Q: What is the target, and where does the binder sit?

A: The target is an HPr-related phosphotransferase system component from Eubacteriales, possibly a single domain of it. The site combines helical, strand and loop residues, with a nonpolar patch bordered by polar and charged side chains. All structures and binding changes here come from computational prediction, with no laboratory measurement.

Q: The target sequence is: MHEMNAEIELHNPDEVKEFVDAASKCDFDIDVWYNRIIVDAKSLLGVLSMDLRQAIHVRCYGFSQEFGRVLERFAARA

The starting design, a 76-residue minibinder, is: SSEEERREVKRALRLKERVLERIAEAIEQGEDTEEDLRWVRLIIEVLREIAEENPAYAETYESLIREFERLERRLQ

The two are predicted to dock like this:
């Protein structure tokens, strides 16, 4: 598969800014979702509007090794 | 587009509701609100940038900014 999927936790404003900045550098679409809420990962306001007390899901419609490392860094604990 | 701008405004309004709820919970439970202050400051920065880019909704964003600035002062 050429898509990436992850579950992440963003705990503070610096992590949110880093995640959105990294997502914005990708040339493919990236969705962030929790329950029935889906937002564009490249929208700082969109991501901030989610309930970040929860782990959120990331779906990438493409592949980036660099972004994959970002997802691993923020990965939610099993 | 005006539809995208309208959706963005709704997200900003929902964000206000969530931040107020989170801070109320922290205060009720006696939790430290230093991190909430950092979140509020980022939100103000973001809303100011969006307000500059979206003159059709500038008054709404300015009202939201004032609400968050009041919250910032309470948390300081």
């Amino acid at each position: 598969m050429h898509e990436m999927n992850a579950e992440i936790e963003l705990h503070n404003p610096d992590e949110v800014k880093e995640f959105v900045d990294a997502a914005s550098k990708c040339d493919f679409d990236i969705d962030v979702w929790y329950n029935r809420i889906i937002v564009d990962a490249k929208s700082l306001l969109g991501v901030l509007s989610m309930d970040l007390r929860q782990a959120i899901h990331v779906r990438c419609y493409g592949f980036s090794q660099e972004f994959g490392r970002v997802l691993e860094r923020f990965a939610a604990r099993a | 587009s005006s539809e995208e701008e309208r959706r963005e405004v709704k997200r900003a309004l929902r964000l206000k509701e969530r931040v107020l709820e989170r801070i109320a919970e922290a205060i009720e439970q006696g939790e430290d609100t230093e991190e909430d202050l950092r979140w509020v400051r980022l939100i103000i920065e973001v809303l100011r940038e969006i307000a500059e880019e979206n003159p059709a909704y500038a008054e709404t964003y300015e009202s939201l900014i004032r609400e968050f600035e009041r919250l910032e002062r309470r948390l300081q």

How do they meet?

A: Binder helix 1 lies against target Leu45, Leu48 and Ser49. Helix 2 shares those leucines and extends to target Asn12, Pro13, Val16, Lys17 and Leu44.

Q: The first trial is Arg14Lys + Trp39Tyr. Binder Arg14 has no stable contact, while Trp39 covers target Asn12, Pro13, Val16 and Leu48. What happens?

A: Predicted binding is essentially unchanged, so the starting design remains the incumbent, the best so far. Lys14 makes no lasting contact. Tyr39 trades the tryptophan's packing for a hydrogen bond to the target Leu48 backbone, perhaps an even exchange.

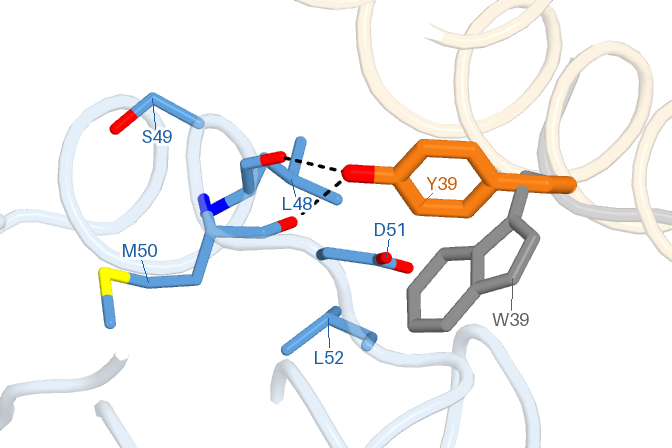
Trp39Tyr near target Leu48 and Ser49, with the old binder overlaid on the new pose (old side chain gray, new orange, target residues blue). The close-ups each come from a single predicted structure, whose polar contacts are dashed; the text goes by what most predictions agree on, which may be fewer bonds.

Q: What about Arg18Trp + Leu42Glu + Val46Ala? Arg18 hydrogen-bonds to the target Ser49 backbone, Leu42 touches target Pro13, Lys17 and Leu48, and Val46 meets target Leu44 and Leu45.

A: The set is predicted to impair binding and is dropped. No reliable pose emerges, so the cost cannot be assigned to any one substitution.

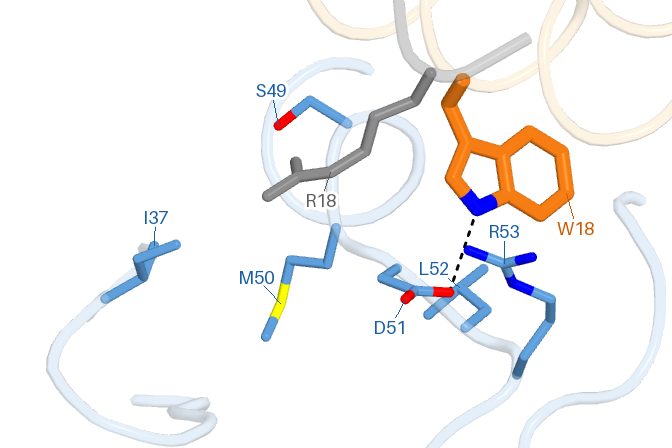
Arg18Trp beside target Ser49, Met50, Asp51 and Arg53.

Q: And Leu15Ala + Pro55Glu? Leu15 rests against target Leu48, and Pro55, in a binder loop, has no steady partner.

A: This pair is predicted to improve binding and becomes the incumbent. Ala15 still touches Leu48, while Glu55 stays free. Binder Arg11 gains contact with target Leu45, Arg14 with target Ser49, and Glu21 forms a salt bridge with target Arg53. A smaller residue 15 may let helix 1 settle closer, though neither substitution is tested alone.

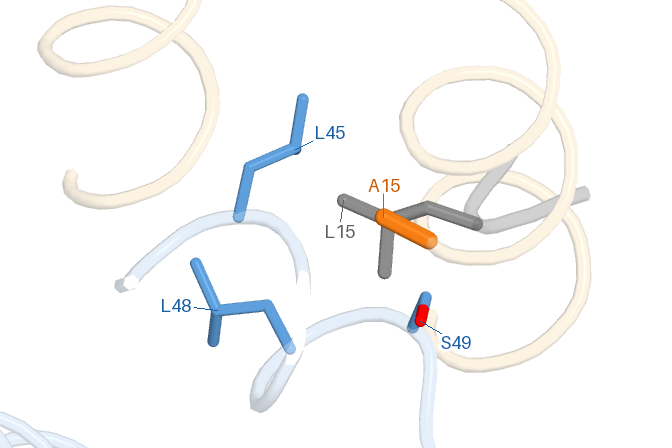
Leu15Ala facing target Leu45, Leu48 and Ser49.

Q: In helix 2, Arg38 forms a salt bridge with target Asp14. What does Arg38Ser do?

A: It is predicted to improve binding and is carried forward. Ser38 gives up the bridge and sits against target Pro13. Exposed salt bridges often contribute little, and a short side chain may fit this edge more easily.

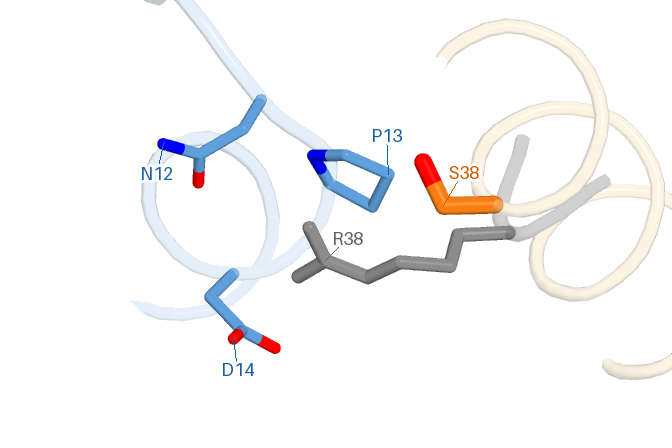
Arg38Ser near target Asn12, Pro13 and Asp14.

Q: Arg18 now lies along target Ser49, Met50 and Asp51, keeping its backbone hydrogen bond. How does Arg18Ser fare?

A: It is predicted to impair binding severely and is discarded. Ser18 only grazes Ser49, and binder Ala12 and Ala15 lose target Leu45 and Leu48, respectively. Arginine's reach and hydrogen bonding probably anchor helix 1.

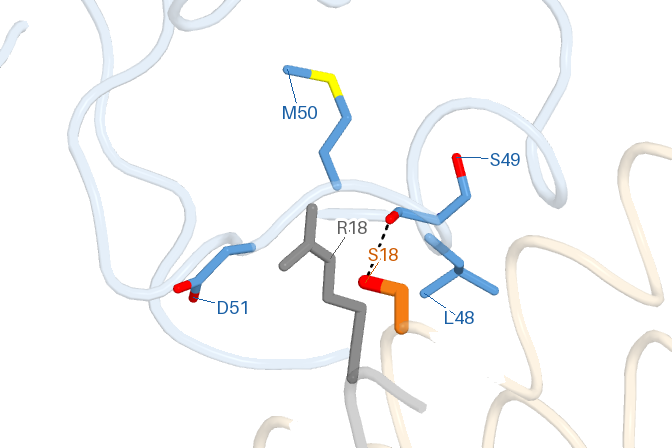
Arg18Ser beside target Leu48, Ser49, Met50 and Asp51.

Q: Leu42 sits among target Pro13, Lys17 and Leu48. What follows from Leu42Tyr?

A: The substitution is predicted to impair binding greatly, so leucine stays. Tyr42 keeps Pro13 and Leu48 but loses Lys17, while binder Ala12, Ala15 and Ser38 also lose contacts. The larger, hydroxyl-bearing ring may fit poorly enough to disturb both helices.

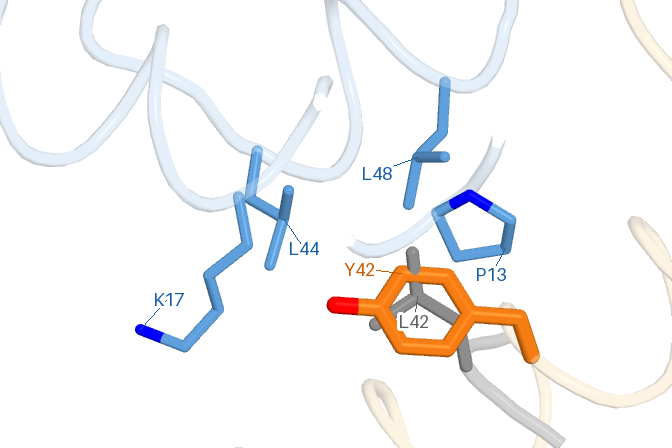
Leu42Tyr among target Pro13, Lys17, Leu44 and Leu48.

Q: Binder Glu25 has a salt bridge with target Arg53. Does Glu25Asp matter?

A: Predicted binding holds about level, and the incumbent stands. Asp25 keeps the bridge, suggesting that either length of acid can reach.

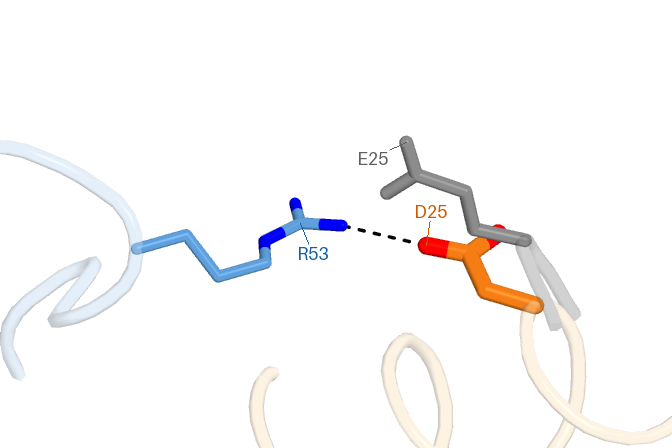
Glu25Asp with target Arg53.

Q: Consider Ala15Arg + Arg18Lys. Ala15 touches target Leu48, and Arg18 follows target Ser49 through Asp51.

A: Together they are predicted to impair binding sharply, and neither is kept. The binder's placement becomes uncertain. Arginine might crowd position 15, or lysine might fail to reproduce Arg18's hydrogen bonding; this trial cannot separate the two.

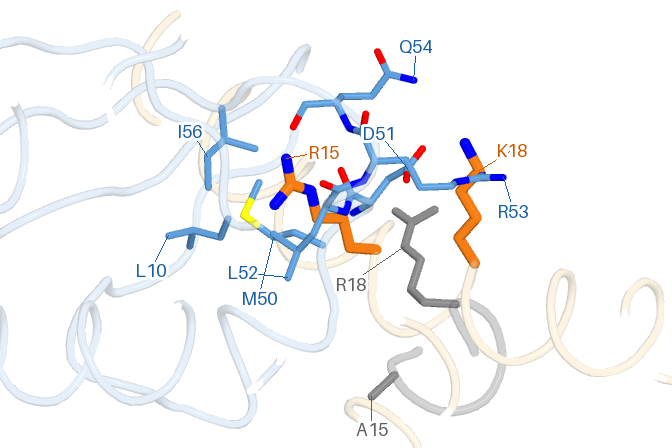
Arg18Lys + Ala15Arg near target Met50, Asp51 and Arg53, with the variant superimposed on the earlier design's pose.

Q: Arg11 leans against target Leu45. What is the result of Arg11Ile?

A: A new incumbent, since it is predicted to improve binding. Ile11 keeps the Leu45 contact, and a branched hydrocarbon plausibly suits that nonpolar neighbor better than a charged side chain. The gain comes even though binder Arg18 now lies near the similarly charged target Arg53.

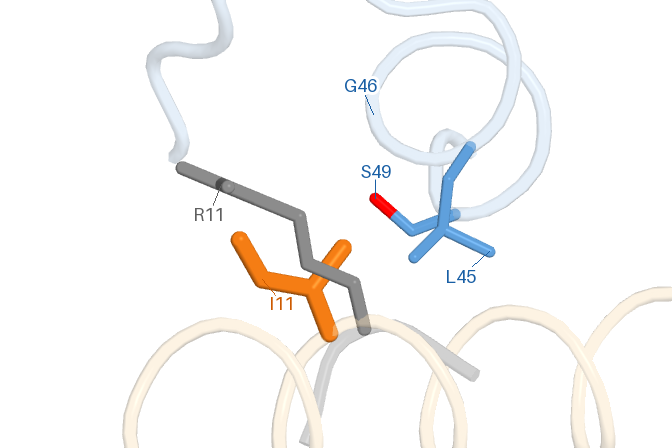
Arg11Ile near target Leu45, Gly46 and Ser49.

Q: Binder Glu21 pairs with target Arg53. What about Glu21Ala?

A: There is little difference in predicted binding, and the substitution is not adopted. Ala21 has no lasting contact, so that bridge appears dispensable, at least with Glu25 present.

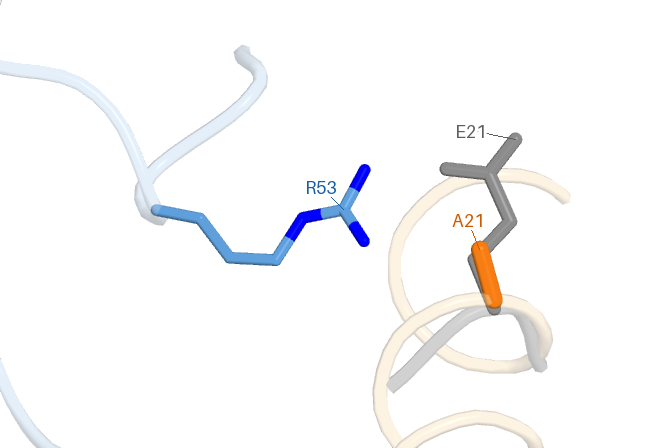
Glu21Ala with target Arg53.

Q: Next is Ile11Val + Glu25Lys + Ile43Val. Ile11 touches target Leu45, Glu25 bridges to target Arg53, and Ile43 just brushes target Leu48.

A: The combination is predicted to impair binding, leaving the incumbent in place. Val11 retains Leu45, but Lys25 and Val43 have no steady partners, and binder Arg18 is no longer close to Arg53. Reduced nonpolar surface, the charge reversal or both could be responsible.

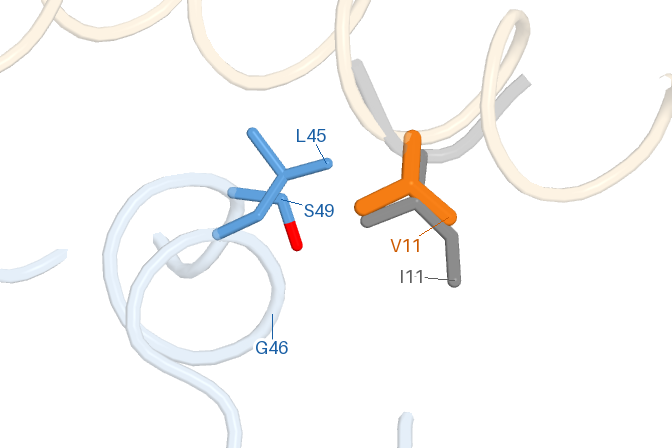
Ile11Val beside target Leu45, Gly46 and Ser49.

Q: How about Glu34Thr + Trp39Leu + Val46Glu? Glu34 has no stable contact, Trp39 spans target Asn12, Pro13, Val16, Leu48 and Leu52, and Val46 meets target Leu44 and Leu45.

A: These are predicted to improve binding, and all enter the incumbent. Thr34 remains free, Leu39 nestles against target Pro13, Leu44 and Leu48, and Glu46 touches Leu45. Binder Ala15 gains target Leu45, Val19 reaches Leu48, and Arg18 adds a hydrogen bond to the target Met50 backbone. Meanwhile binder Ala12 loses Leu45, Glu25 loses its bridge and Leu42 leaves Pro13. The smaller residue 39 may allow a snugger fit, but its share is not isolated.

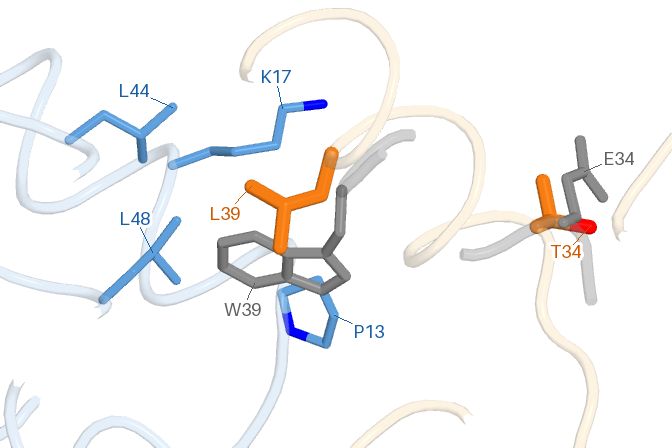
Trp39Leu + Glu34Thr with target Pro13, Lys17, Leu44 and Leu48, the old binder overlaid on the new pose.

Q: Take Arg18Gly + Glu35Gly. Arg18 bonds to the backbone of target Ser49 and Met50, while Glu35 touches target Pro13 and the like-charged Asp14.

A: The pair is predicted to impair binding drastically and is set aside. The prediction settles on no dependable arrangement. Losing Arg18 would fit the earlier serine result, although Glu35's contacts go too, and glycines tend to destabilize helices.

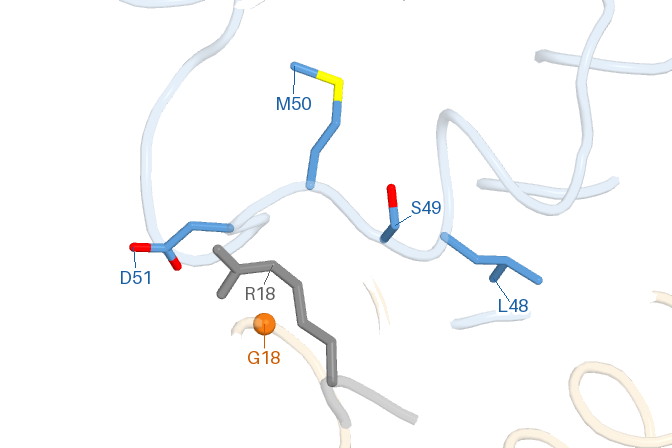
Arg18Gly near target Leu48, Ser49, Met50 and Asp51.

Q: Leu42 now rests against target Lys17. What does Leu42Asp bring?

A: It is predicted to impair binding heavily, and Leu42 is retained. Asp42 forms a salt bridge with Lys17 but also approaches the negative target Asp21, while binder Glu46 picks up target Leu44. Repulsion and the cost of removing water from an acid may outweigh the bridge. Taken with tyrosine, this suggests a need for a medium-sized nonpolar residue.

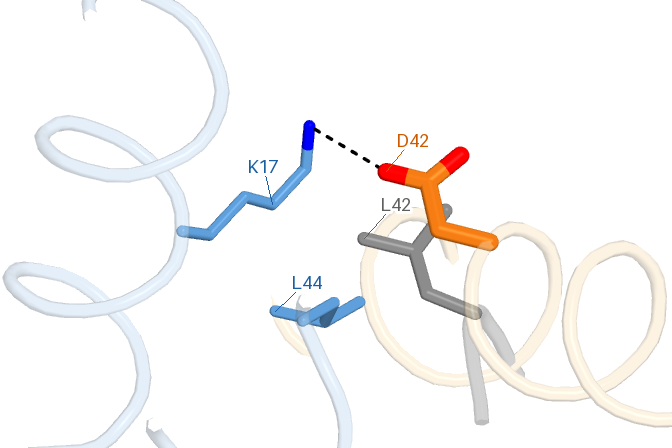
Leu42Asp beside target Lys17 and Leu44.

Q: Binder Arg14 touches target Ser49. And Arg14Gln?

A: That is predicted to impair binding strongly, so it goes no further. Gln14 has no stable contact and the pose shifts. Binder Ala15 loses target Leu48 and Ser49, and Leu42 gains Leu48. Arg18 meets target Ile37 and exchanges its bond to the Ser49 backbone for one to the side chain. A long, positive residue 14 may help hold the pose, consistent with lysine being tolerated in the earlier pair, though the contacts leave the size of the effect unexplained.

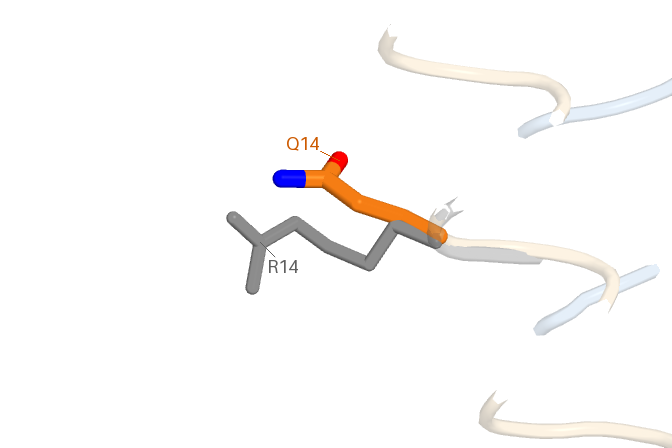
Arg14Gln, with the old binder overlaid on the new pose and no target residue near enough to draw.

Q: What of Leu20Arg + Ile27Leu, in helix 1? Neither original residue has a steady target contact.

A: They are predicted to improve binding and join the incumbent. Neither new side chain engages the target, and binder Ile43 and Glu46 lose target Leu45. The contacts do not explain the gain; an effect within the binder is possible.

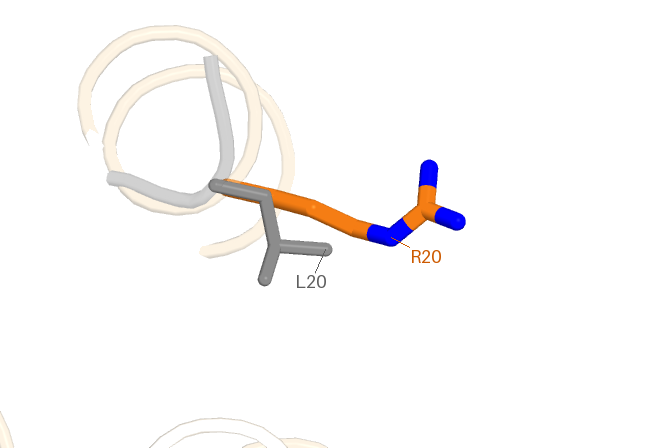
Leu20Arg, with no target residue close enough to show.

Q: And Ala15Ile + Ile43Lys? Ala15 fits against target Leu45, Leu48 and Ser49, and Ile43 touches Leu48.

A: This variant is predicted to impair binding by a wide margin and is not retained. No trustworthy pose is found. Extra bulk at 15, a charge beside Leu48 or both may be the cause.

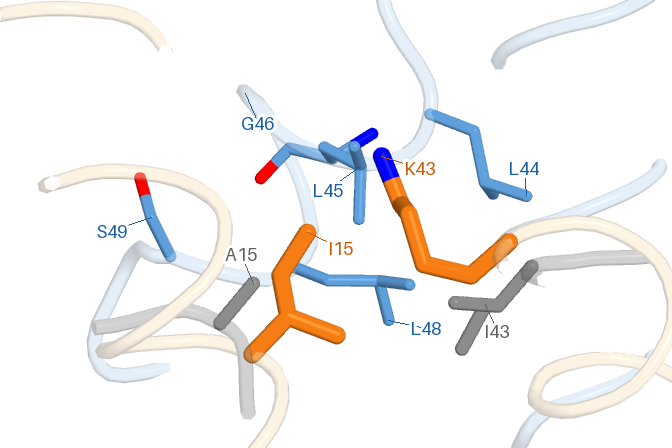
Ala15Ile + Ile43Lys near target Leu44, Leu45, Leu48 and Ser49, with the variant placed on the earlier design's pose.

Q: Which design is best overall?

A: The one carrying Arg11Ile + Leu15Ala + Leu20Arg + Ile27Leu + Glu34Thr + Arg38Ser + Trp39Leu + Val46Glu + Pro55Glu. It is predicted to bind far better than the start, with a confidently modelled interface.

Its sequence is: SSEEERREVKIALRAKERVRERIAEALEQGEDTTEDLSLVRLIIEELREIAEENEAYAETYESLIREFERLERRLQ

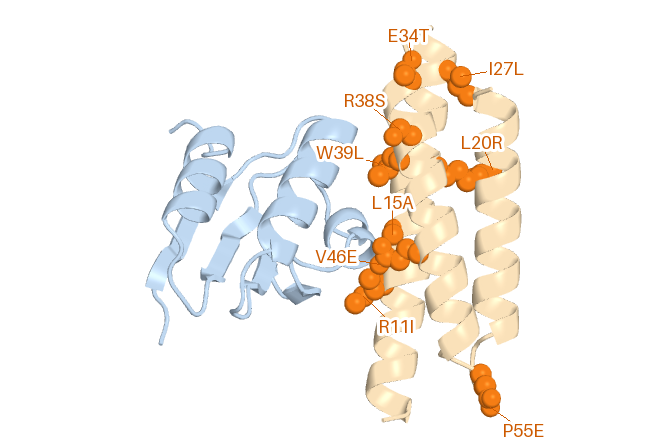
The whole final complex, target pale blue and binder pale orange, with side chains that differ from the start as orange spheres.

Q: What does this target want from a binder?

A: The predictions favor a close nonpolar fit over target Pro13, Leu44, Leu45 and Leu48, supplied by binder Ala15, Val19, Leu39, Leu42, Ile43 and Leu47. Beside it, they favor Arg18 bonding to the backbone of target Ser49 and Met50, and Arg14 against Ser49. At the edges, binder Arg7 bonds to the target Ile38 backbone, Glu35 to the target Asp14 backbone, and a small Ser38 to target Lys17. Isoleucine is preferred to arginine at binder position 11, although it has no steady contact in the final model.

The predictions argue against shortening binder Arg18, putting glutamine at 14, or placing an acid or a large ring at 42. Bulk at 15 also looks unfavorable, though only from combined substitutions. Salt bridges alone are a poor guide to predicted binding here: one is lost harmlessly, another is lost with a gain, and the one formed at 42 accompanies a large decline.